Side-chain swaps at an antibody interface with FliS

The target was FliS, a bacterial chaperone that assists the secretion of flagellin. The site was a helical surface on which hydrophobic residues were bordered by polar and charged ones, and the binder was an antibody Fv. All structures and binding outcomes described here were predicted in silico from a model's assessment of the interface, and none was measured.

Target sequence: MTYAARRPTGSYSVKSYSDIGLETQVMSATPERLITLLYAGARAAIAQARLHLEAGRIVERGQAIGKAIRIVDEGLKLGLNQNAGGEVAANLARLYDYITRTLLTANLKADKEQLDIADRLLADLSEAWQASVDHPAPAVPA

Starting design: VH: QVQLVQSGAEVKKPGSSVKVSCKASGGDFNLGITHWVRQAPGQGLEWIGRIFHPMVVTNYNQKFKGRATITADKSTSTAYMELSSLRSEDTAVYYCARPNLEVMRLFQYWGQGTLVTVSS VL: QIQLTQSPSSLSASVGDRVTITCSASSSISEIYWYQQKPGKAPKAWIYYSSKLASGVPSRFSGSGSGTDYTLTISSLQPEDFATYYCQQYSKGTVTFGGGTKVEIK

This is the structural model for those sequences.
Amino acid sequence: MTYAARRPTGSYSVKSYSDIGLETQVMSATPERLITLLYAGARAAIAQARLHLEAGRIVERGQAIGKAIRIVDEGLKLGLNQNAGGEVAANLARLYDYITRTLLTANLKADKEQLDIADRLLADLSEAWQASVDHPAPAVPA
Amino acid sequence: QVQLVQSGAEVKKPGSSVKVSCKASGGDFNLGITHWVRQAPGQGLEWIGRIFHPMVVTNYNQKFKGRATITADKSTSTAYMELSSLRSEDTAVYYCARPNLEVMRLFQYWGQGTLVTVSS
Amino acid sequence: QIQLTQSPSSLSASVGDRVTITCSASSSISEIYWYQQKPGKAPKAWIYYSSKLASGVPSRFSGSGSGTDYTLTISSLQPEDFATYYCQQYSKGTVTFGGGTKVEIK
Repeated sequence: MTYAARRPTGSYSVKSYSDIGLETQVMSATPERLITLLYAGARAAIAQARLHLEAGRIVERGQAIGKAIRIVDEGLKLGLNQNAGGEVAANLARLYDYITRTLLTANLKADKEQLDIADRLLADLSEAWQASVDHPAPAVPA
Repeated sequence: QVQLVQSGAEVKKPGSSVKVSCKASGGDFNLGITHWVRQAPGQGLEWIGRIFHPMVVTNYNQKFKGRATITADKSTSTAYMELSSLRSEDTAVYYCARPNLEVMRLFQYWGQGTLVTVSS
Repeated sequence: QIQLTQSPSSLSASVGDRVTITCSASSSISEIYWYQQKPGKAPKAWIYYSSKLASGVPSRFSGSGSGTDYTLTISSLQPEDFATYYCQQYSKGTVTFGGGTKVEIK
């Protein structure tokens, strides 16, 4: 309900995932596995950004942060079921916006702590998602 | 600033249930986590469980699985913890706690506590 | 479930002393969190990510450690530092606390 059950089409399609290096896994993934892969991909991109920040590689840092932002904005946020997902989908959209704003700030200020904030939030989201998949609950009204 | 206001003290008989409320003001209730922690007299802190509000996902300390139920009412920004089959060893102060988004694993905000006394 | 063991369970020290509290995890964890609690009050956030001070925490406090062994240190104990200190870990959506260390000032 929170995410579409069918293979994604439109702006987070094969081209979007190709830009972030997830194309093969995404093409074969179930909807539940797709969301897991997107969380992992975003966190991997943040880990790369952290390495580049520590090494003073400004262009590479920006590219890695940009990749993380695209995964969150185009993969996770855009995949939300805006009409049927109710208040849960709206809340997740706001949380994803906070994460992408945090990543933008991290790049603008070369701020490792902002990268760590974004990474830990994605970890917590990934853990909650996995718990929801392992122990499915009835659809949330709202 | 987030403020957490809990329901008042309760006296319960063994075998009954208690439901403690935690009303949040300030901040964004729906974007975070509410944890429940108890402290028996003279004892340490014991985590009961949490609710991750964005996905409505709960996790419990194994000790309380089957007895504790954590819920929320988003329209009133109120979280609840219900503990059933009460025993005298459940006598404790029950706290709700919430992190901020910047440090989601740190219990930054705490309610004032609710004393639950279980006696015959 | 990861268990946290705090040591000592209590201590008594003089103003100005250096105080060290330990927290040992039953298996490796990525970081630790610390809380200060005074009698009759809710706990206060004190140290996060093992070593970062929460807002308003005096610079005489420090945290360190990795893996299974973590410490909280007070470089020069003050009268207002009388409290019980708890460590906390978070792993896979679950939380545990240490048993607490009560710090008394002579």

Residues were numbered sequentially along each chain, without an antibody numbering scheme. Binder residues are marked VH or VL.

In the starting design, VH CDR-H2 lay against target L92, L95, L125, A128 and W129. CDR-H1 met target N91 and R94, while CDR-H3 reached target Y98, I117, L121 and D124. VL contributed mainly polar contacts, with target E113, R120 and E127. Each step applied one or more swaps to the incumbent, the best design up to that point, and was judged against it.

1. VH M55W replaced a CDR-H2 methionine that rested against target L92, A128 and W129. The variant scored far below the starting design and was discarded. No reliable binding pose emerged, so its contacts could not be read. The rigid, bulky indole probably could not fit a space that accommodated the slender, flexible methionine.

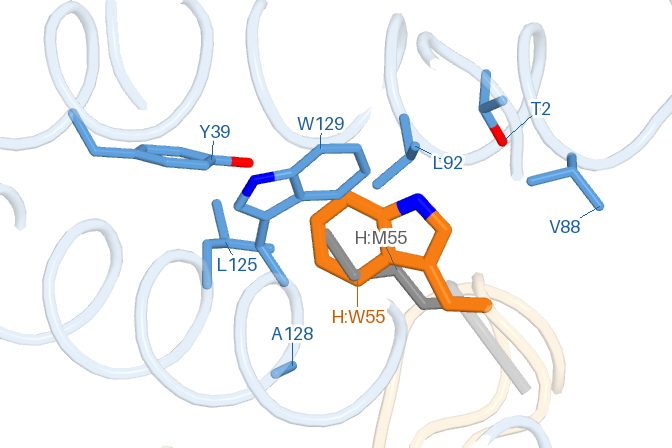
VH M55W is shown with the old side chain in gray, the new one in orange, and target residues including Y39, L92, L125, A128 and W129 in blue. In every panel, a dashed line is a polar contact in that particular model; the text follows the consensus of the predictions, so the two can differ.

2. VH N30G removed a CDR-H1 side chain that lay against target N91. The modelled interface improved, and the variant became the incumbent. The glycine only grazed that residue, so no added contact explained the gain. Its small size or backbone freedom may have let the loop settle more comfortably in this version of the binder.

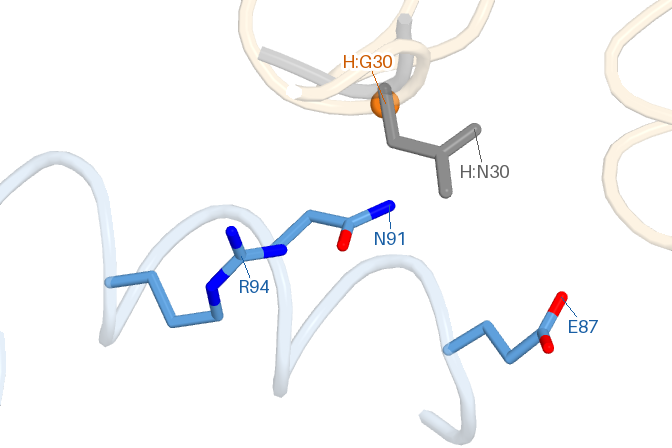
VH N30G is shown beside target E87, N91 and R94.

3. VH V56I lengthened a CDR-H2 residue that had only just reached target V88. This design was predicted to bind more tightly, and the swap was kept. Isoleucine now packed against target V88, suggesting that its extra carbon closed a hydrophobic gap. Elsewhere, framework residue VH K74 gained a hydrogen bond to target N91, although it also approached the like charge of target R94.

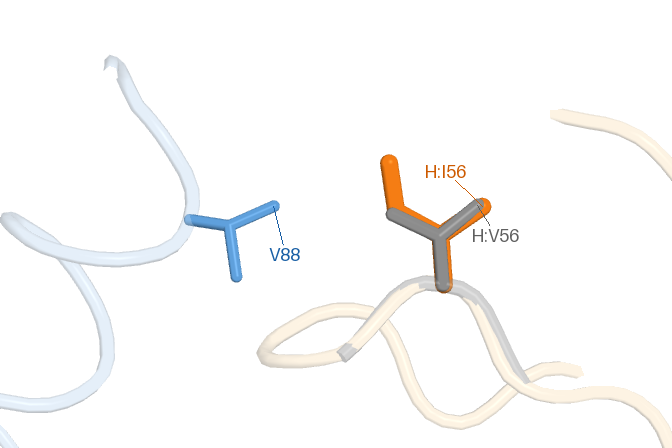
VH V56I is shown with target V88.

4. VH F52Y, N100T and M104P were made together. The phenylalanine had contacted target L125 and A128, the methionine had contacted target L121, and the asparagine had no steady partner. The combination scored above the incumbent and replaced it. VH Y52 kept the old ring's contacts and added target D124, VH P104 lay against target R120 and L121, and VH T100 remained out of contact. VH M55 also reached target Y39. Tyrosine may have suited the boundary between hydrophobic and acidic surface, and proline may have stiffened CDR-H3, but no single swap could be credited.

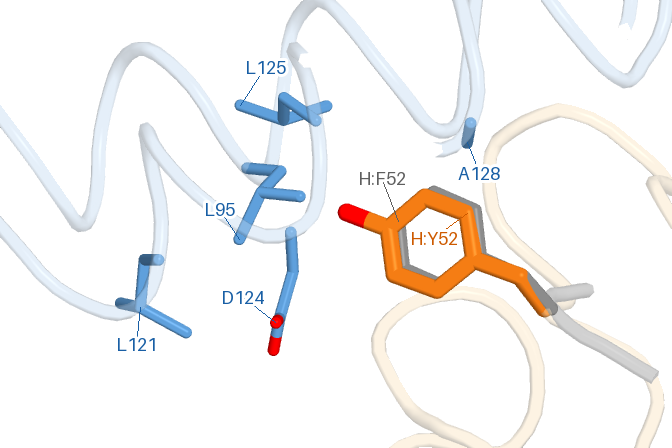
VH F52Y is shown among target L95, L121, D124, L125 and A128.

5. VH R105D reversed the charge of a CDR-H3 residue that formed a salt bridge with target D124. Predicted binding was essentially unchanged, and the incumbent stayed. The aspartate paired with target R120, which lost its salt bridge to VL E31 and its hydrogen bond to VL Y49. VH P104 also lost target L121, while VH H53 gained a backbone hydrogen bond to target N91. With opposite charges adjacent on the target, either sign found a partner, and the gains and losses apparently cancelled.

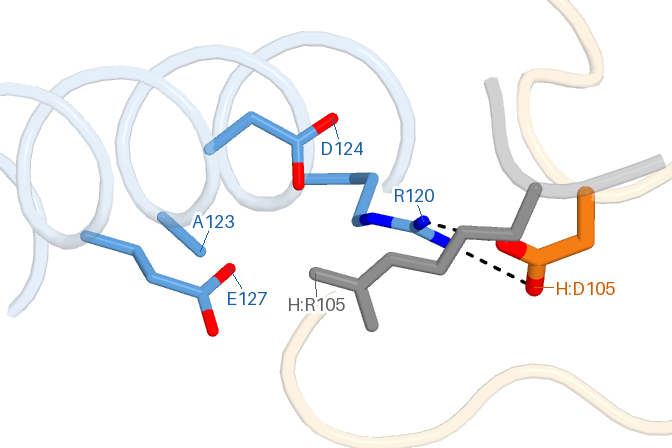
VH R105D is shown near target R120, A123, D124 and E127.

6. VH V57A shortened a CDR-H2 side chain that sat against target A128. The modelled interface deteriorated, so valine was retained. Alanine made only marginal contact with that residue. Because the target's own side chain was so small here, the binder probably needed to supply enough bulk to fill the space between them.

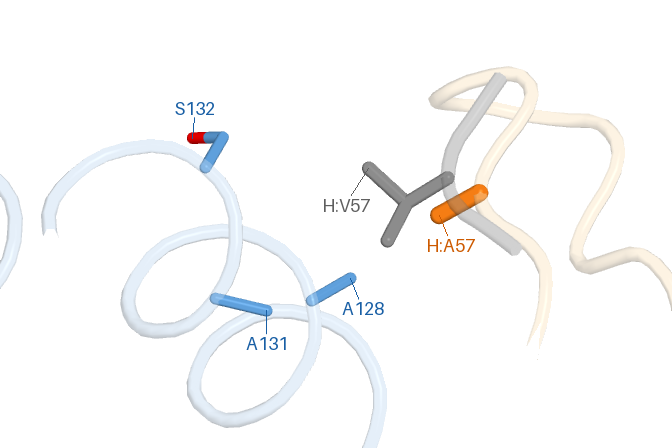
VH V57A is shown opposite target A128, A131 and S132.

7. This step combined VH G32T, V57T and F107M, of which only the valine had a steady contact, with target A128. The variant scored level with the incumbent and was not adopted. VH T57 brushed target A128 and S132, and the other new residues made no lasting contact. VH H53 gained a backbone hydrogen bond to target N91 and VH I56 reached target E87, but VL Y90 lost its hydrogen bond to target E127. Threonine's valine-like shape may have made it an adequate substitute, though the accompanying changes could have masked a cost.

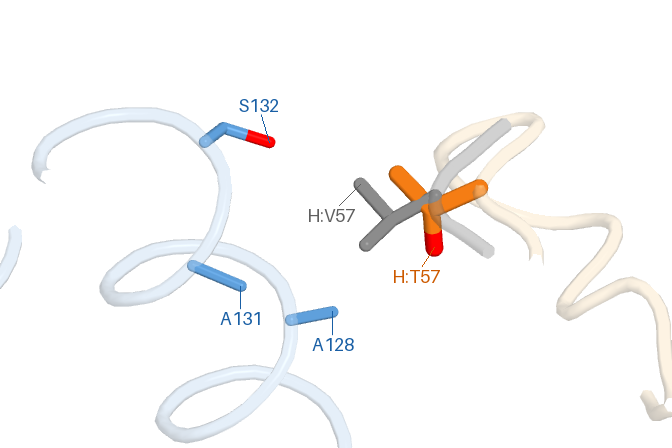
VH V57T is shown with target A128, A131 and S132.

8. VH G30S added a small polar side chain where glycine had skimmed target N91. The modelled interface was about as good as before, and glycine was kept. Serine lightly touched target N91 and R94. Target N91 gained backbone hydrogen bonds with VH H53 and P54 but lost its bond to VH K74, in what seemed an even exchange.

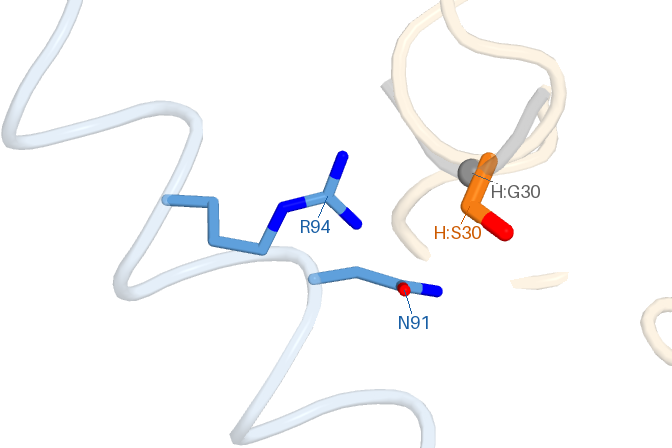
VH G30S is shown next to target N91 and R94.

9. VH M55V and I56R were combined with VL Y90M. The methionine had nestled among target Y39, L92, L125, A128 and W129, the isoleucine had met target V88, and the tyrosine had both packed against and hydrogen-bonded to target E127. The design was predicted to bind far more weakly and was dropped. VH V55 retained only target L92, and VL M90 merely grazed target D124. VH R56 still contacted target V88 and added a salt bridge to target E87. Emptying the hydrophobic pocket was a plausible main cause, since the tyrosine's hydrogen bond had been lost without net harm in step 7, but the swaps were not tested separately.

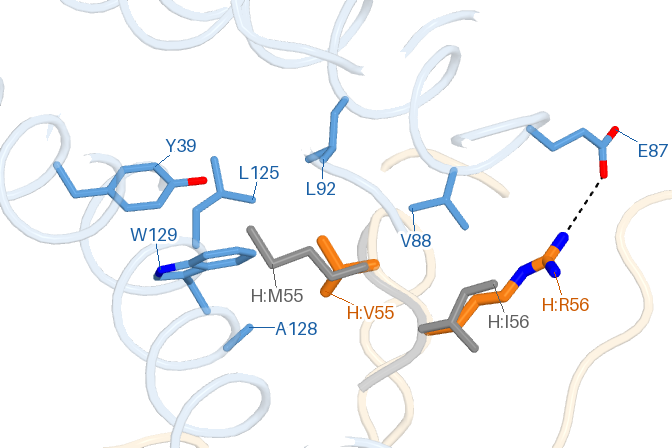
VH M55V and I56R are shown with target Y39, E87, V88, L92, L125, A128 and W129.

10. VL A54Q altered a CDR-L2 residue with no steady target contact. Predicted binding stayed much the same, and the swap was not carried forward. Glutamine found no partner either, presumably because the position lay too far from FliS.

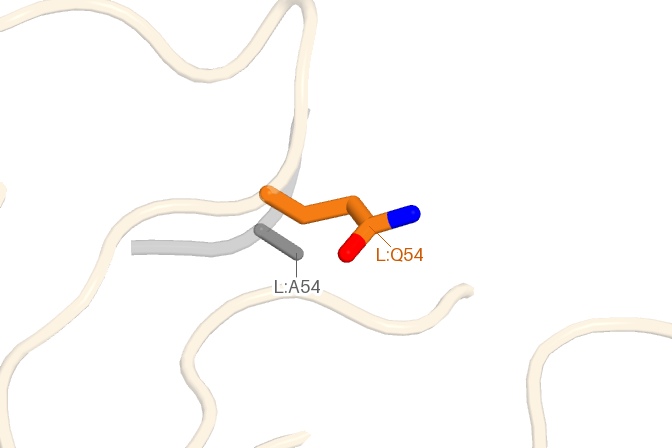
VL A54Q is shown with no target residue near enough to be drawn.

11. VH G30P, L31P and V57L were introduced together. The glycine had lightly touched target N91, the leucine had lain across target N91, R94 and L95, and the valine had met target A128. The variant scored far below the incumbent and was rejected. It could not be placed on the target with confidence, leaving the cause uncertain. Consecutive prolines may have distorted CDR-H1 and sacrificed the leucine's packing, and the larger residue at VH 57 may also have fitted poorly.

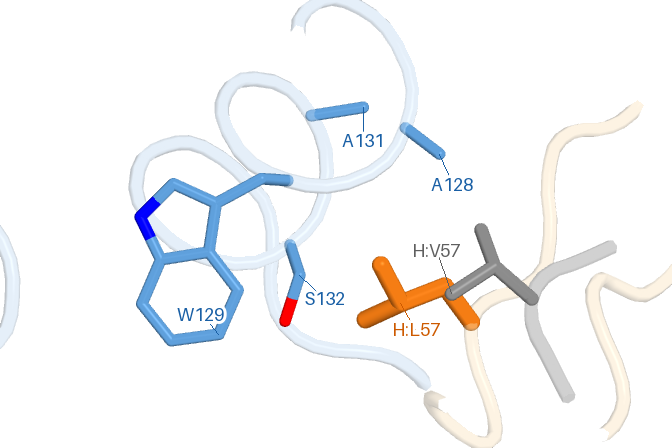
VH V57L is shown beside target A128, W129, A131 and S132.

12. VH G30N and P104M restored starting residues, alongside VH T100S. The glycine had grazed target N91, the proline had contacted target R120 and L121, and the threonine had no steady partner. The result was comparable to the incumbent, which remained in place. VH N30 again lay against target N91, VH M104 contacted only target L121, and VH S100 stayed out of contact. VH P54 gained a backbone hydrogen bond to target N91, VH K74 lost both its bond to that residue and its proximity to target R94, and VL Y49 lost its hydrogen bond to target R120. Neither VH G30 nor VH P104 therefore seemed essential in this background. This hinted that VH Y52 had mattered in step 4, without isolating it.

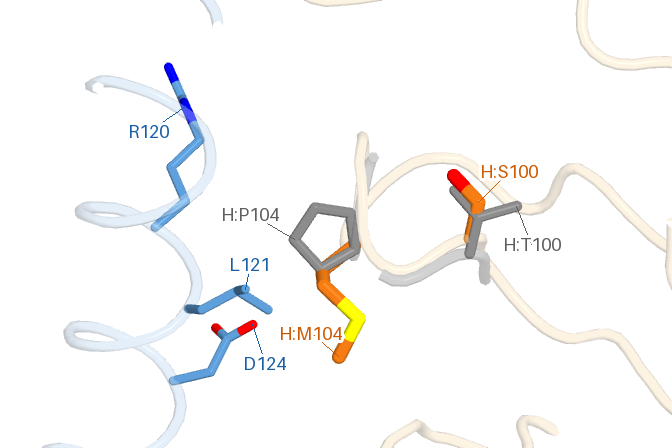
VH P104M and T100S are shown with target R120, L121 and D124.

13. VH V57M, VH L101I and VL E31D changed residues that had respectively packed against target A128, packed against target Y98 and formed a salt bridge with target R120. The modelled interface deteriorated, and none of the swaps was kept. VH M57 shifted to target A131 and S132, VH I101 kept target Y98 and added L121, and VL D31 had no stable contact. VH P104 lost target L121, while VH H53 gained a backbone hydrogen bond to target N91 and VH I56 reached target E87. Aspartate was probably too short to maintain the salt bridge. Either that loss or the altered packing could have accounted for the decline.

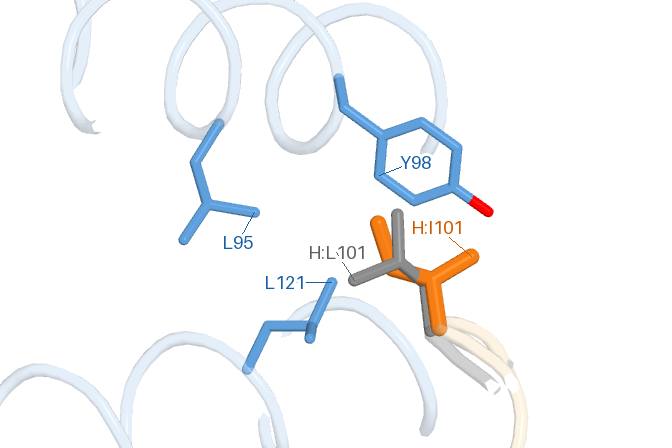
VH L101I is shown among target L95, Y98 and L121.

14. VL S50T added a methyl group to a CDR-L2 serine that made no sustained contact with FliS. The variant scored about the same as the incumbent and was set aside. Threonine likewise stayed clear of the target, which probably explained the lack of effect.

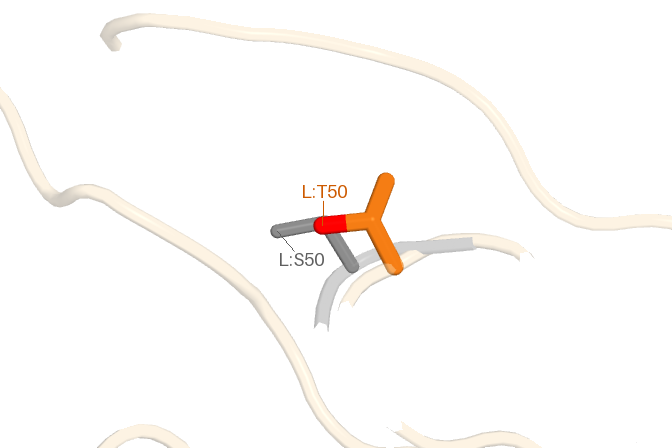
VL S50T is shown without target residues, as none lay close enough to be drawn.

15. VH I56G removed the side chain that rested on target V88. Weaker binding was predicted, and isoleucine was retained. Glycine made no steady contact with the target. Together with step 3, this suggested that hydrophobic reach toward target V88 was valuable, although added loop flexibility may also have contributed to the loss.

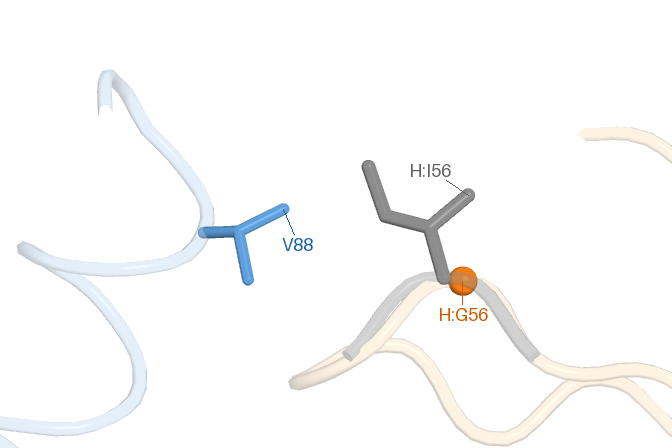
VH I56G is shown with target V88.

The best design overall was the one produced in step 4. It carried VH N30G, F52Y, V56I, N100T and M104P with an unchanged VL, scored far above the starting design, and had a confidently predicted interface.

Final design: VH: QVQLVQSGAEVKKPGSSVKVSCKASGGDFGLGITHWVRQAPGQGLEWIGRIYHPMIVTNYNQKFKGRATITADKSTSTAYMELSSLRSEDTAVYYCARPTLEVPRLFQYWGQGTLVTVSS VL: QIQLTQSPSSLSASVGDRVTITCSASSSISEIYWYQQKPGKAPKAWIYYSSKLASGVPSRFSGSGSGTDYTLTISSLQPEDFATYYCQQYSKGTVTFGGGTKVEIK

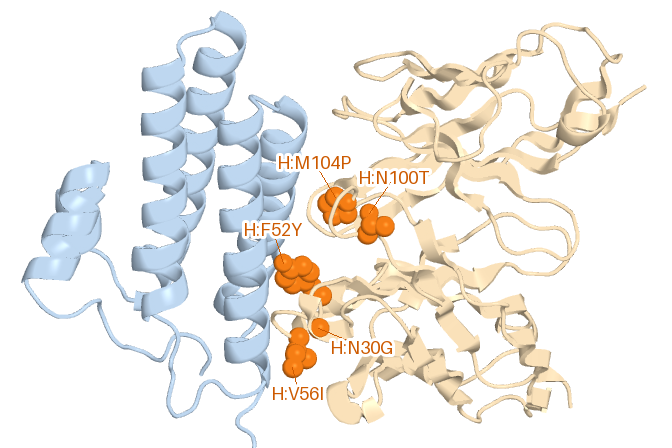
The whole final complex is shown with the target in pale blue, the binder in pale orange, and the side chains that differ from the start as orange spheres.

Taken together, the predictions favored a closely fitted hydrophobic CDR-H2. At VH 55 they favored a flexible methionine reaching among target Y39, L92, L125, A128 and W129. Isoleucine at VH 56 served better than valine or glycine against target V88, and a branched residue of valine's size suited VH 57 opposite target A128. The best design also placed tyrosine at VH 52 beside target D124 and L125, with further nonpolar packing from VH L31, P54, L101 and P104, although their individual contributions were not established.

Around this core, the favored design matched the target's charges, pairing VH D28 with target R94, VH R105 with target D124, VL E31 with target R120 and VL K52 with target E113. Parts of this rim were permissive: VH 105 accepted either charge, and VH 30 accepted glycine or serine. Swaps at the noncontacting VL 50 and 54 offered nothing. The predictions argued against tryptophan at VH 55 and against trimming VH 56 or 57. With less certainty, because these swaps were tested only in combination, they also disfavored a short residue at VH 55, longer ones at VH 57, consecutive prolines in CDR-H1 and a shortened acid at VL 31.